Researcher: The target is a regulatory protein from Hyphomicrobium: MALVLVAFAAVLPAVAGERSTDVELIMVDDPACRFCQKWNEAVGKGYAKSPEGAAAPLKRVPRGAPELQGLAPVIYTPTFIVMDGGGEVGRISGYSGPSYFYSDLRDILARAGHLRGS
The starting nanobody, numbered sequentially along its chain, is: QVQLAETGGGLVQPGGARTLSCAASESVSTFEAVGWYRQAPGKPRELVAEILRNGGTNYGDSLKGRFTISRDNAANTVNLQMNNLAPEDTALYYCNAMVSRRNVTYTYWGQGTQVTVSS

This is the structural model for those sequences.
């Protein structure tokens, strides 16, 4: 068993707990939403293994979740919001298939400097 | 690639006023939204005020009408007038711009300007 959890932080024997990544992909999800189901089937199973998934780990939240407080209103499900250090850097409203999803997400991540095995 | 620069932060006494200004490298009239967010230590970043492309405005719930946002297209700035400041308004204030293409929105941030309301 490796002590991996302590090594990623920049400093630290005095660790105040685990460090989450600064970058995440929030999926505003609804189990009854057909396009959310389509994303789950086409993308969701493989997302964590993708370069985009490594750069921006997925976090699923329902409408009205505390994670969405202070962000622009979410109108559609699914909506995908890229967060970087507590600030949104881009979002994709809706789902139009895996090619558009990955192309758009790659562009957001690249503009934010987070697409390279960071 | 949109660059945003904030000015006007600093130390202010309770009850005081301050104007923040955000200069943009692109025309502020073309943004889907442009405005101000703030973040106090240990708290999430929250909306203060924004102006939408259609001219509509939105304000954060906690401001109680003390803040006014305006857009100056000639100066290419977005300004936040803050009145009756209180210690709870102490935060790092960020200019923010949203540019939409299709169903994708790109969000840009300034470096932030600190407003500190001393008690």
């Amino acid at each position: 068993m490796a002590l991996v959890l302590v090594a990623f932080a920049a400093v630290l024997p005095a660790v105040a707990g685990e460090r989450s990544t600064d970058v995440e992909l929030i999926m505003v999800d609804d189990p009854a939403c057909r396009f959310c189901q389509k994303w789950n089937e086409a993308v969701g199973k493989g997302y964590a293994k993708s370069p985009e998934g490594a750069a921006a780990p997925l976090k699923r939240v329902p409408r009205g979740a505390p994670e969405l407080q202070g962000l622009a209103p979410v109108i559609y499900t699914p909506t995908f919001i890229v967060m970087d250090g507590g600030g949104e850097v881009g979002r994709i409203s809706g789902y139009s298939g895996p090619s558009y999803f990955y192309s758009d997400l790659r562009d957001i991540l690249a503009r934010a400097g987070h697409l390279r095995g960071s | 690639q949109v660059q945003l620069a904030e000015t006007g932060g600093g130390l202010v006494q309770p009850g005081g006023a301050r104007t923040l200004s955000c200069a943009a490298s692109e025309s502020v009239s073309t943004f889907e939204a442009v405005g101000w967010y703030r973040q106090a230590p240990g708290k999430p970043r929250e909306l203060v005020a924004e102006i939408l492309r259609n001219g509509g405005t939105n304000y954060g719930d906690s401001l109680k009408g003390r803040f006014t946002i305006s857009r100056d297209n000639a100066a290419n700035t977005v300004n936040l007038q803050m009145n009756n400041l209180a210690p709870e308004d102490t935060a790092l204030y960020y200019c923010n711009a949203m540019v939409s293409r299709r169903n994708v929105t790109y969000t840009y941030w300034g470096q932030g300007t600190q407003v500190t309301v001393s008690s």

Modeller: All structures and outcomes here are predictions, with no experiment behind them.

Researcher: What happens with asparagine 103 to arginine and threonine 107 to valine in the binder's CDR3?

Modeller: The design underperforms the start in silico. Arg103 keeps the backbone pairing with target Ser93 but loses asparagine's additional hydrogen bond there. It forms a salt bridge to target Asp104 while binder Arg102 loses its own, suggesting competition. Val107 preserves threonine's contacts with target Glu88 and Val89.

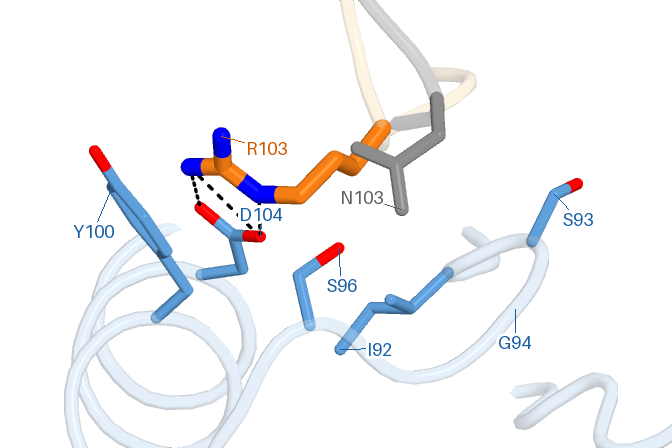
Asparagine 103 to arginine near target Ser93, Tyr100 and Asp104, with the old side chain gray, the new orange and target residues blue. Here and below, any dashes link polar atoms that lie close in one sampled model; the discussion ignores those that don't recur across predictions.

Researcher: And valine 104 to alanine, also in CDR3?

Modeller: In silico it underperforms the start by a wide margin, with no reliable placement. Binder Val104 rests against Asp104 and Ile108 on a target helix, and alanine is probably too small to fill that space.

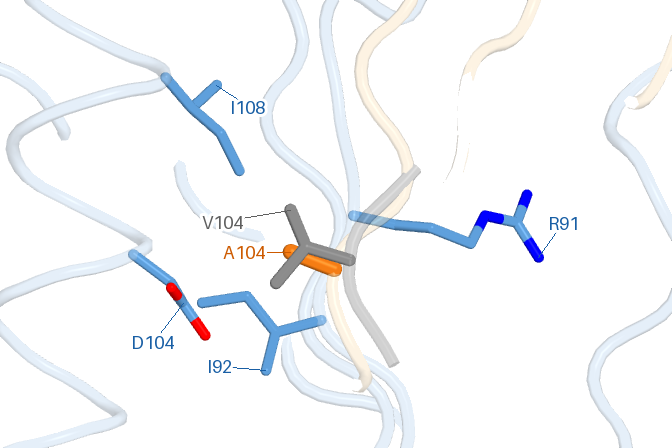
Valine 104 to alanine near target Asp104 and Ile108.

Researcher: What about serine 29 to alanine in CDR1, with asparagine 58 to arginine in CDR2?

Modeller: This design outperforms the start in silico and becomes the running best. Neither position touches the target consistently, before or after, so the contacts leave the gain unexplained.

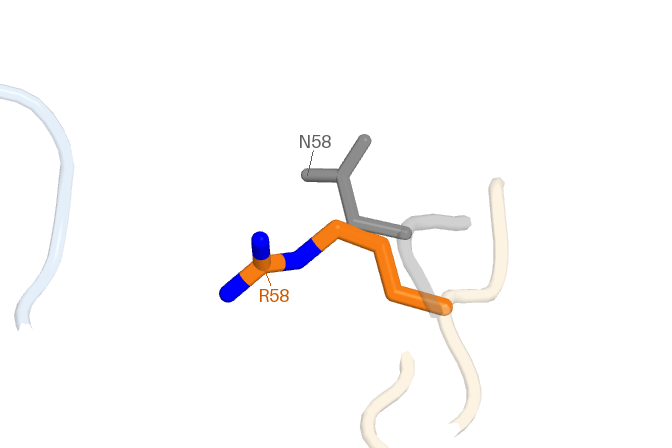
Asparagine 58 to arginine, with no target residue close enough to draw.

Researcher: Keeping those, what of threonine 105 to glutamine and tyrosine 108 to threonine in CDR3?

Modeller: They underperform the running best in silico. Gln105 retains the backbone hydrogen bond to target Arg91 and also leans against that residue, while Thr108 loses tyrosine's light contact with target Arg111. Either replacement could be responsible.

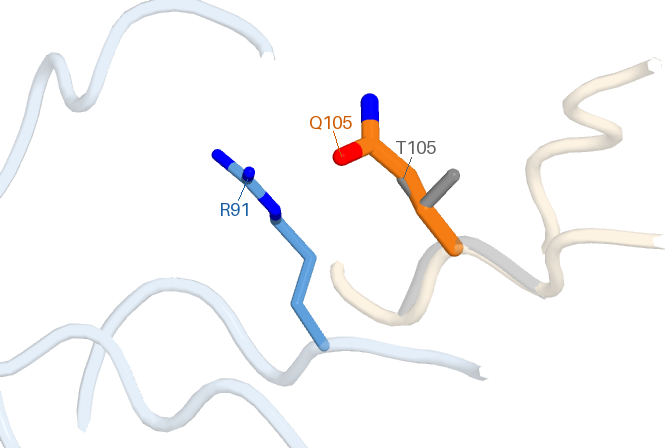
Threonine 105 to glutamine beside target Arg91.

Researcher: How do methionine 98 to leucine and valine 104 to threonine fare in CDR3?

Modeller: They heavily underperform in silico, leaving the binder's position uncertain. Met98 only grazed target Ala72. Threonine has valine's shape but brings a hydroxyl toward target Ile108, which may suit that nonpolar surface poorly, though the pairing prevents firm blame.

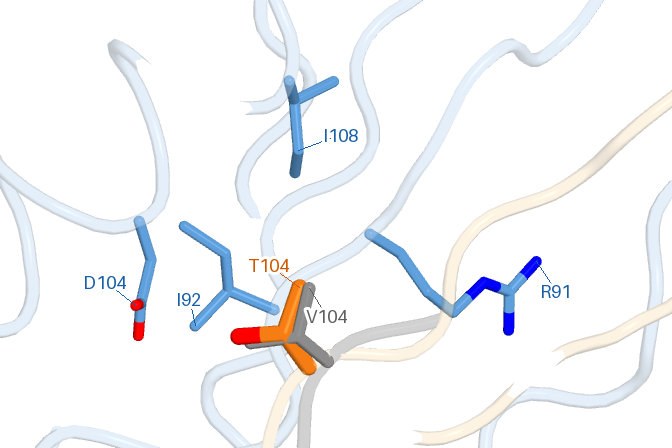
Valine 104 to threonine near target Asp104 and Ile108.

Researcher: Threonine 105 to methionine, together with threonine 107 to aspartate?

Modeller: In silico, the design underperforms badly and yields no trustworthy complex. The threonines paired through their backbones with Arg91 and Val89 on a target strand. Aspartate favors strands less and could repel target Glu88, but methionine may contribute too.

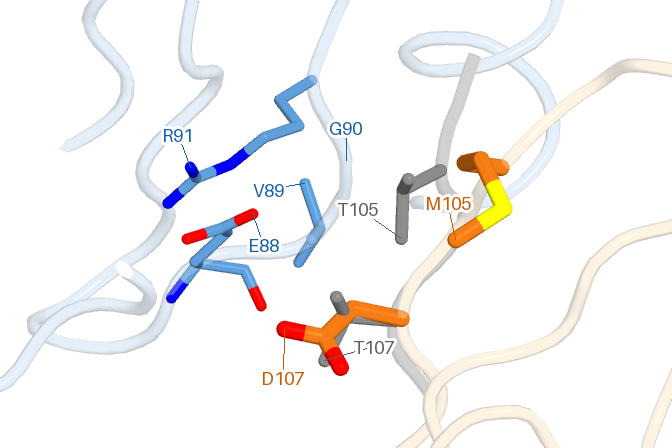
Threonine 105 to methionine and threonine 107 to aspartate, overlaid on the earlier pose near target Glu88, Val89 and Arg91.

Researcher: What does tyrosine 106 to isoleucine do in CDR3?

Modeller: It underperforms the running best in silico. Tyr106 hydrogen-bonded to target Asp107 and lay against it, Ile108 and Arg111. Isoleucine meets target Ile92 and Asp104 instead, in a different pose. This position may need a polar group to engage the helix's charged residues.

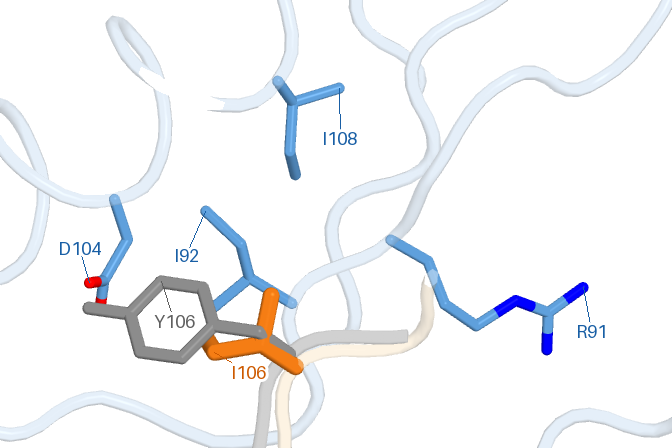
Tyrosine 106 to isoleucine near target Ile92, Asp104 and Ile108, with the old binder overlaid on the new pose.

Researcher: And methionine 98 to alanine with tyrosine 106 to glutamine?

Modeller: The pair outperforms the running best in silico and is carried forward. Ala98 gives up the faint touch on target Ala72. Gln106 stays against target Ile108 and Arg111, and hydrogen-bonds to Arg111 in place of Asp107. Its amide plausibly suits that arginine, although the credit cannot be divided.

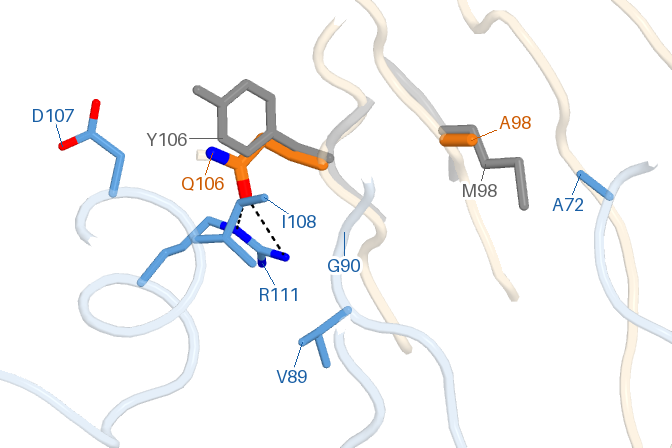
Methionine 98 to alanine and tyrosine 106 to glutamine near target Ala72, Asp107, Ile108 and Arg111.

Researcher: What about arginine 58 to aspartate with arginine 102 to histidine in CDR3?

Modeller: This design sharply underperforms in silico, with no dependable pose. Arg58 had been brushing the target loop from Gly70 to Pro73, and Arg102 formed a salt bridge with target Asp104. Shorter side chains without that positive charge may sustain neither interaction.

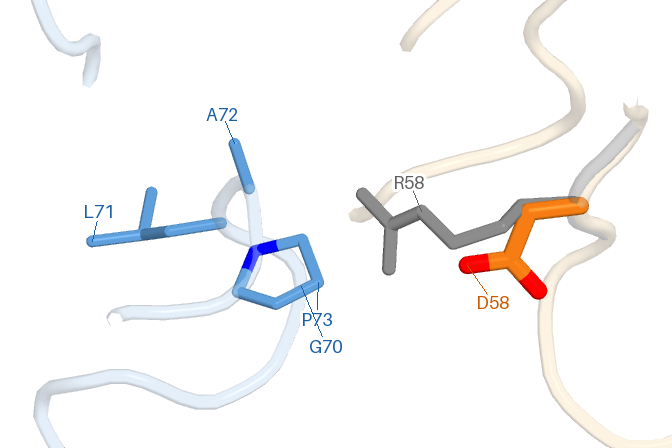
Arginine 58 to aspartate, overlaid on the earlier pose near target Gly70 to Pro73.

Researcher: Phenylalanine 31 to leucine, in CDR1?

Modeller: It outperforms the running best in silico and takes its place. Neither side chain steadily contacts the target, but the binder's framework Leu47 now sits against target Gly70. The effect is presumably indirect.

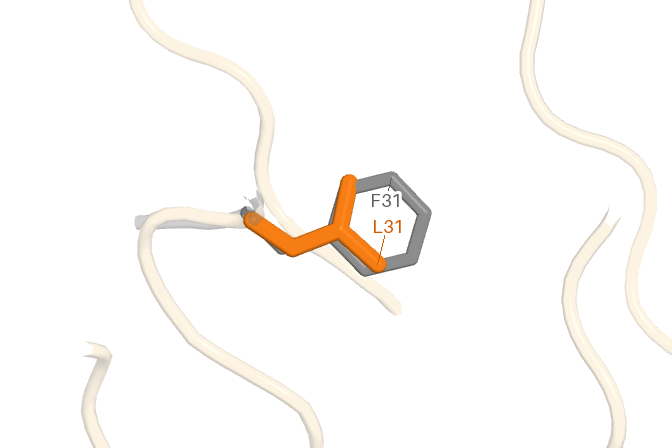
Phenylalanine 31 to leucine, with no target residue near enough to show.

Researcher: With Leu31 retained, how about asparagine 103 to histidine and valine 104 to alanine?

Modeller: They underperform severely in silico, and the binder has no convincing placement. Asn103 hydrogen-bonded to target Ser93, and Val104 nestled against the target helix. Alanine alone was already costly in an earlier design, so this says little about histidine.

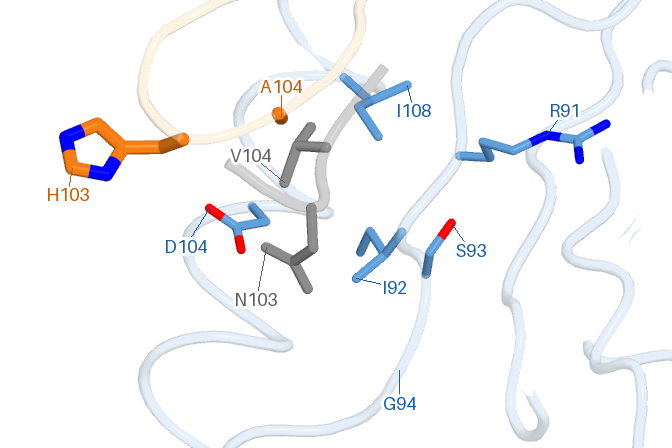
Asparagine 103 to histidine and valine 104 to alanine, overlaid on the earlier pose near target Ser93, Asp104 and Ile108.

Researcher: Arginine 58 to glycine, with asparagine 103 to arginine?

Modeller: In silico the pair greatly underperforms, leaving the complex unresolved. In the running best, Arg58 hydrogen-bonds to the backbone of target Gly70 and Leu71, and glycine has no side chain to do so. Losing asparagine's fit against target Ser93 may add to the cost.

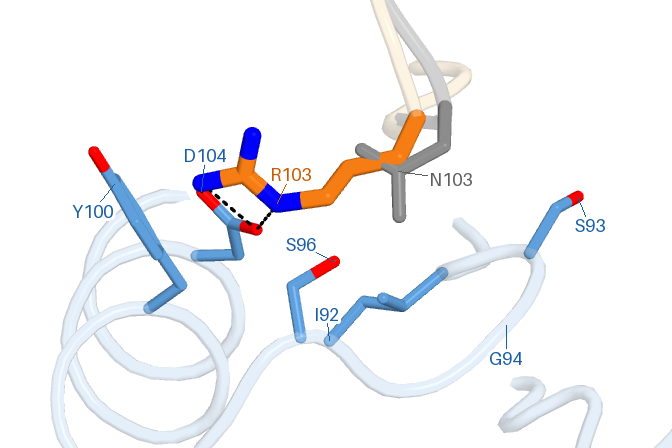
Asparagine 103 to arginine near target Ser93, Tyr100 and Asp104.

Researcher: What comes of arginine 102 to tyrosine and tyrosine 108 to lysine?

Modeller: The design underperforms drastically in silico, without a credible pose. Tyr102 cannot reproduce the salt bridge to target Asp104. Lys108 would put a positive charge where tyrosine lay against target Arg111. Both could hurt.

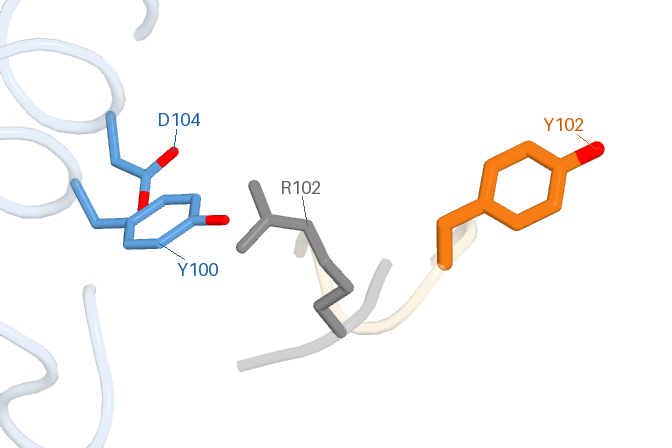
Arginine 102 to tyrosine, overlaid on the earlier pose near target Tyr100 and Asp104.

Researcher: And threonine 105 to aspartate alone?

Modeller: It strongly underperforms in silico, and no pose can be trusted. Thr105 held target Arg91 through the backbone, so the contacts do not explain the side-chain preference. An acid near an arginine is evidently no guarantee of a predicted gain.

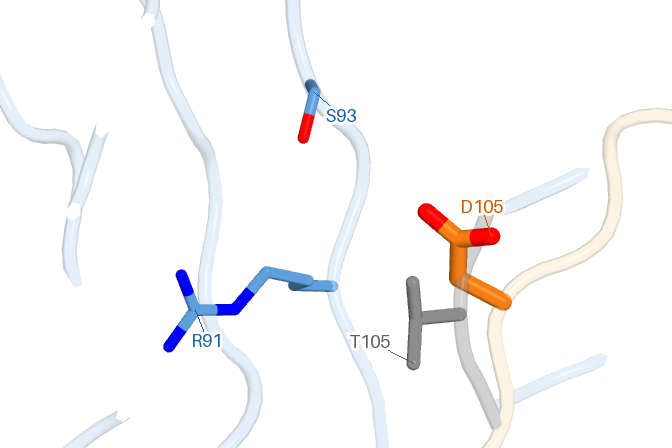
Threonine 105 to aspartate, overlaid on the earlier pose near target Arg91 and Ser93.

Researcher: How does valine 104 to tyrosine do?

Modeller: In silico, it underperforms by a large margin. Tyrosine keeps valine's contacts, reaches target Ile92 and hydrogen-bonds to target Asp107. However, binder Asn103 loses its backbone pairing with target Ser93, and binder Gln106 loses its hydrogen bond to target Arg111. The ring seems too bulky for a site that suits a compact, nonpolar side chain.

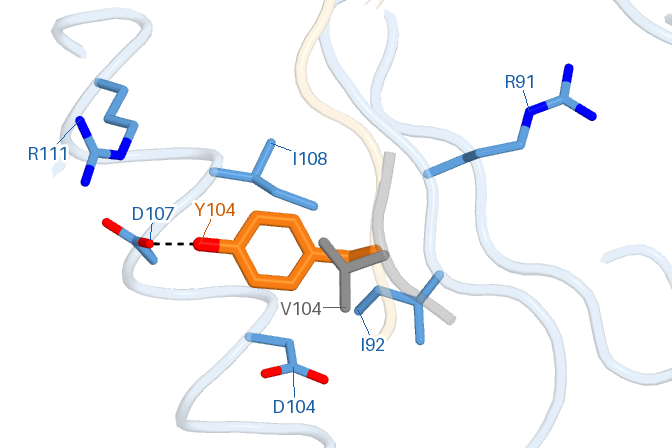
Valine 104 to tyrosine among target Ile92, Asp104, Asp107 and Ile108.

Researcher: Arginine 58 to tyrosine, plus threonine 105 to isoleucine?

Modeller: Together they underperform substantially in silico, with the docking left in doubt. Tyrosine probably cannot match arginine's hydrogen bonds to the target loop. Isoleucine suits strands and could in principle keep the pairing with target Arg91, but its own effect is unknown.

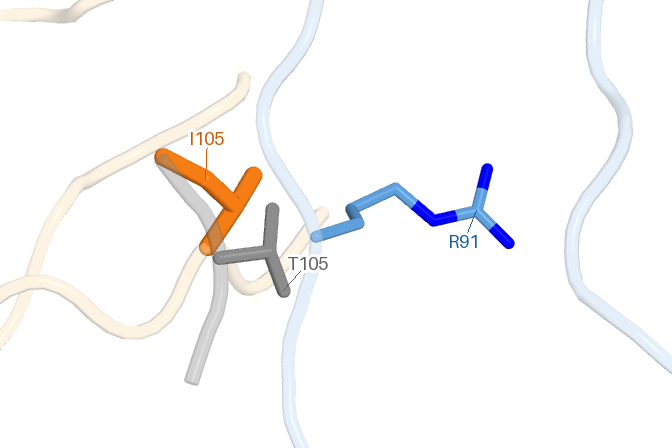
Threonine 105 to isoleucine beside target Arg91.

Researcher: What about arginine 102 to histidine with tyrosine 108 to isoleucine?

Modeller: This design heavily underperforms the running best in silico. His102 trades the salt bridge to target Asp104 for contact with target Tyr100 and a backbone hydrogen bond to target Ser96. Ile108 loses touch with target Arg111. Binder Tyr37 also lets go of target Gly70, and binder Thr107 loses contacts with target Glu88 and Arg111, suggesting a wider loosening.

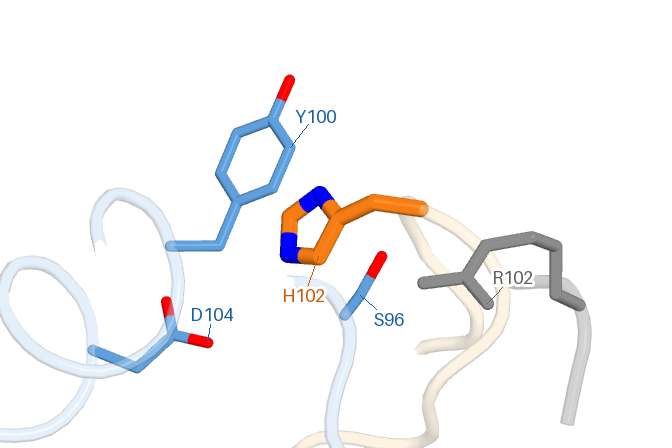
Arginine 102 to histidine near target Ser96, Tyr100 and Asp104, with the old binder overlaid on the new pose.

Researcher: Which design is best overall?

Modeller: The one carrying serine 29 to alanine, phenylalanine 31 to leucine, asparagine 58 to arginine, methionine 98 to alanine and tyrosine 106 to glutamine. It far outperforms the start in silico, with a confidently predicted interface.

Its sequence is: QVQLAETGGGLVQPGGARTLSCAASESVATLEAVGWYRQAPGKPRELVAEILRNGGTRYGDSLKGRFTISRDNAANTVNLQMNNLAPEDTALYYCNAAVSRRNVTQTYWGQGTQVTVSS

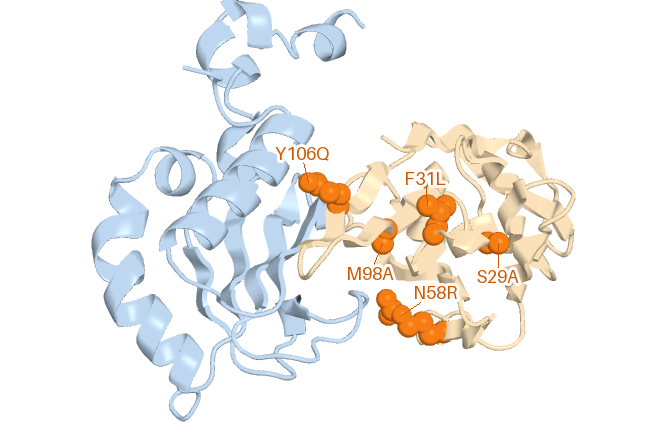
The whole final complex, with the target pale blue, the binder pale orange and side chains differing from the start as orange spheres.

Researcher: What does this target want from a binder?

Modeller: The predictions favor a CDR3 running alongside the target's strand, with binder Asn103, Thr105 and Thr107 pairing with Ser93, Arg91 and Val89, and framework Trp109 meeting Gly87 and Glu88.

Facing the target's helix, they favor compact, nonpolar Val104 against Ile108, positively charged Arg102 for Asp104, and polar Gln106 and aromatic Tyr108 beside Arg111. At the target's Gly70 loop, binder Arg58 and Tyr37 supply hydrogen bonds and Leu47 adds nonpolar contact. Several of these preferences rest on paired replacements and remain tentative.

The predictions disfavor alanine or tyrosine at binder position 104, aspartate at 105 and isoleucine at 106. Less certainly, they argue against removing Arg58 or Arg102, or adding a competing arginine at 103. Extra contacts do not appear to compensate for disturbing the strand pairing.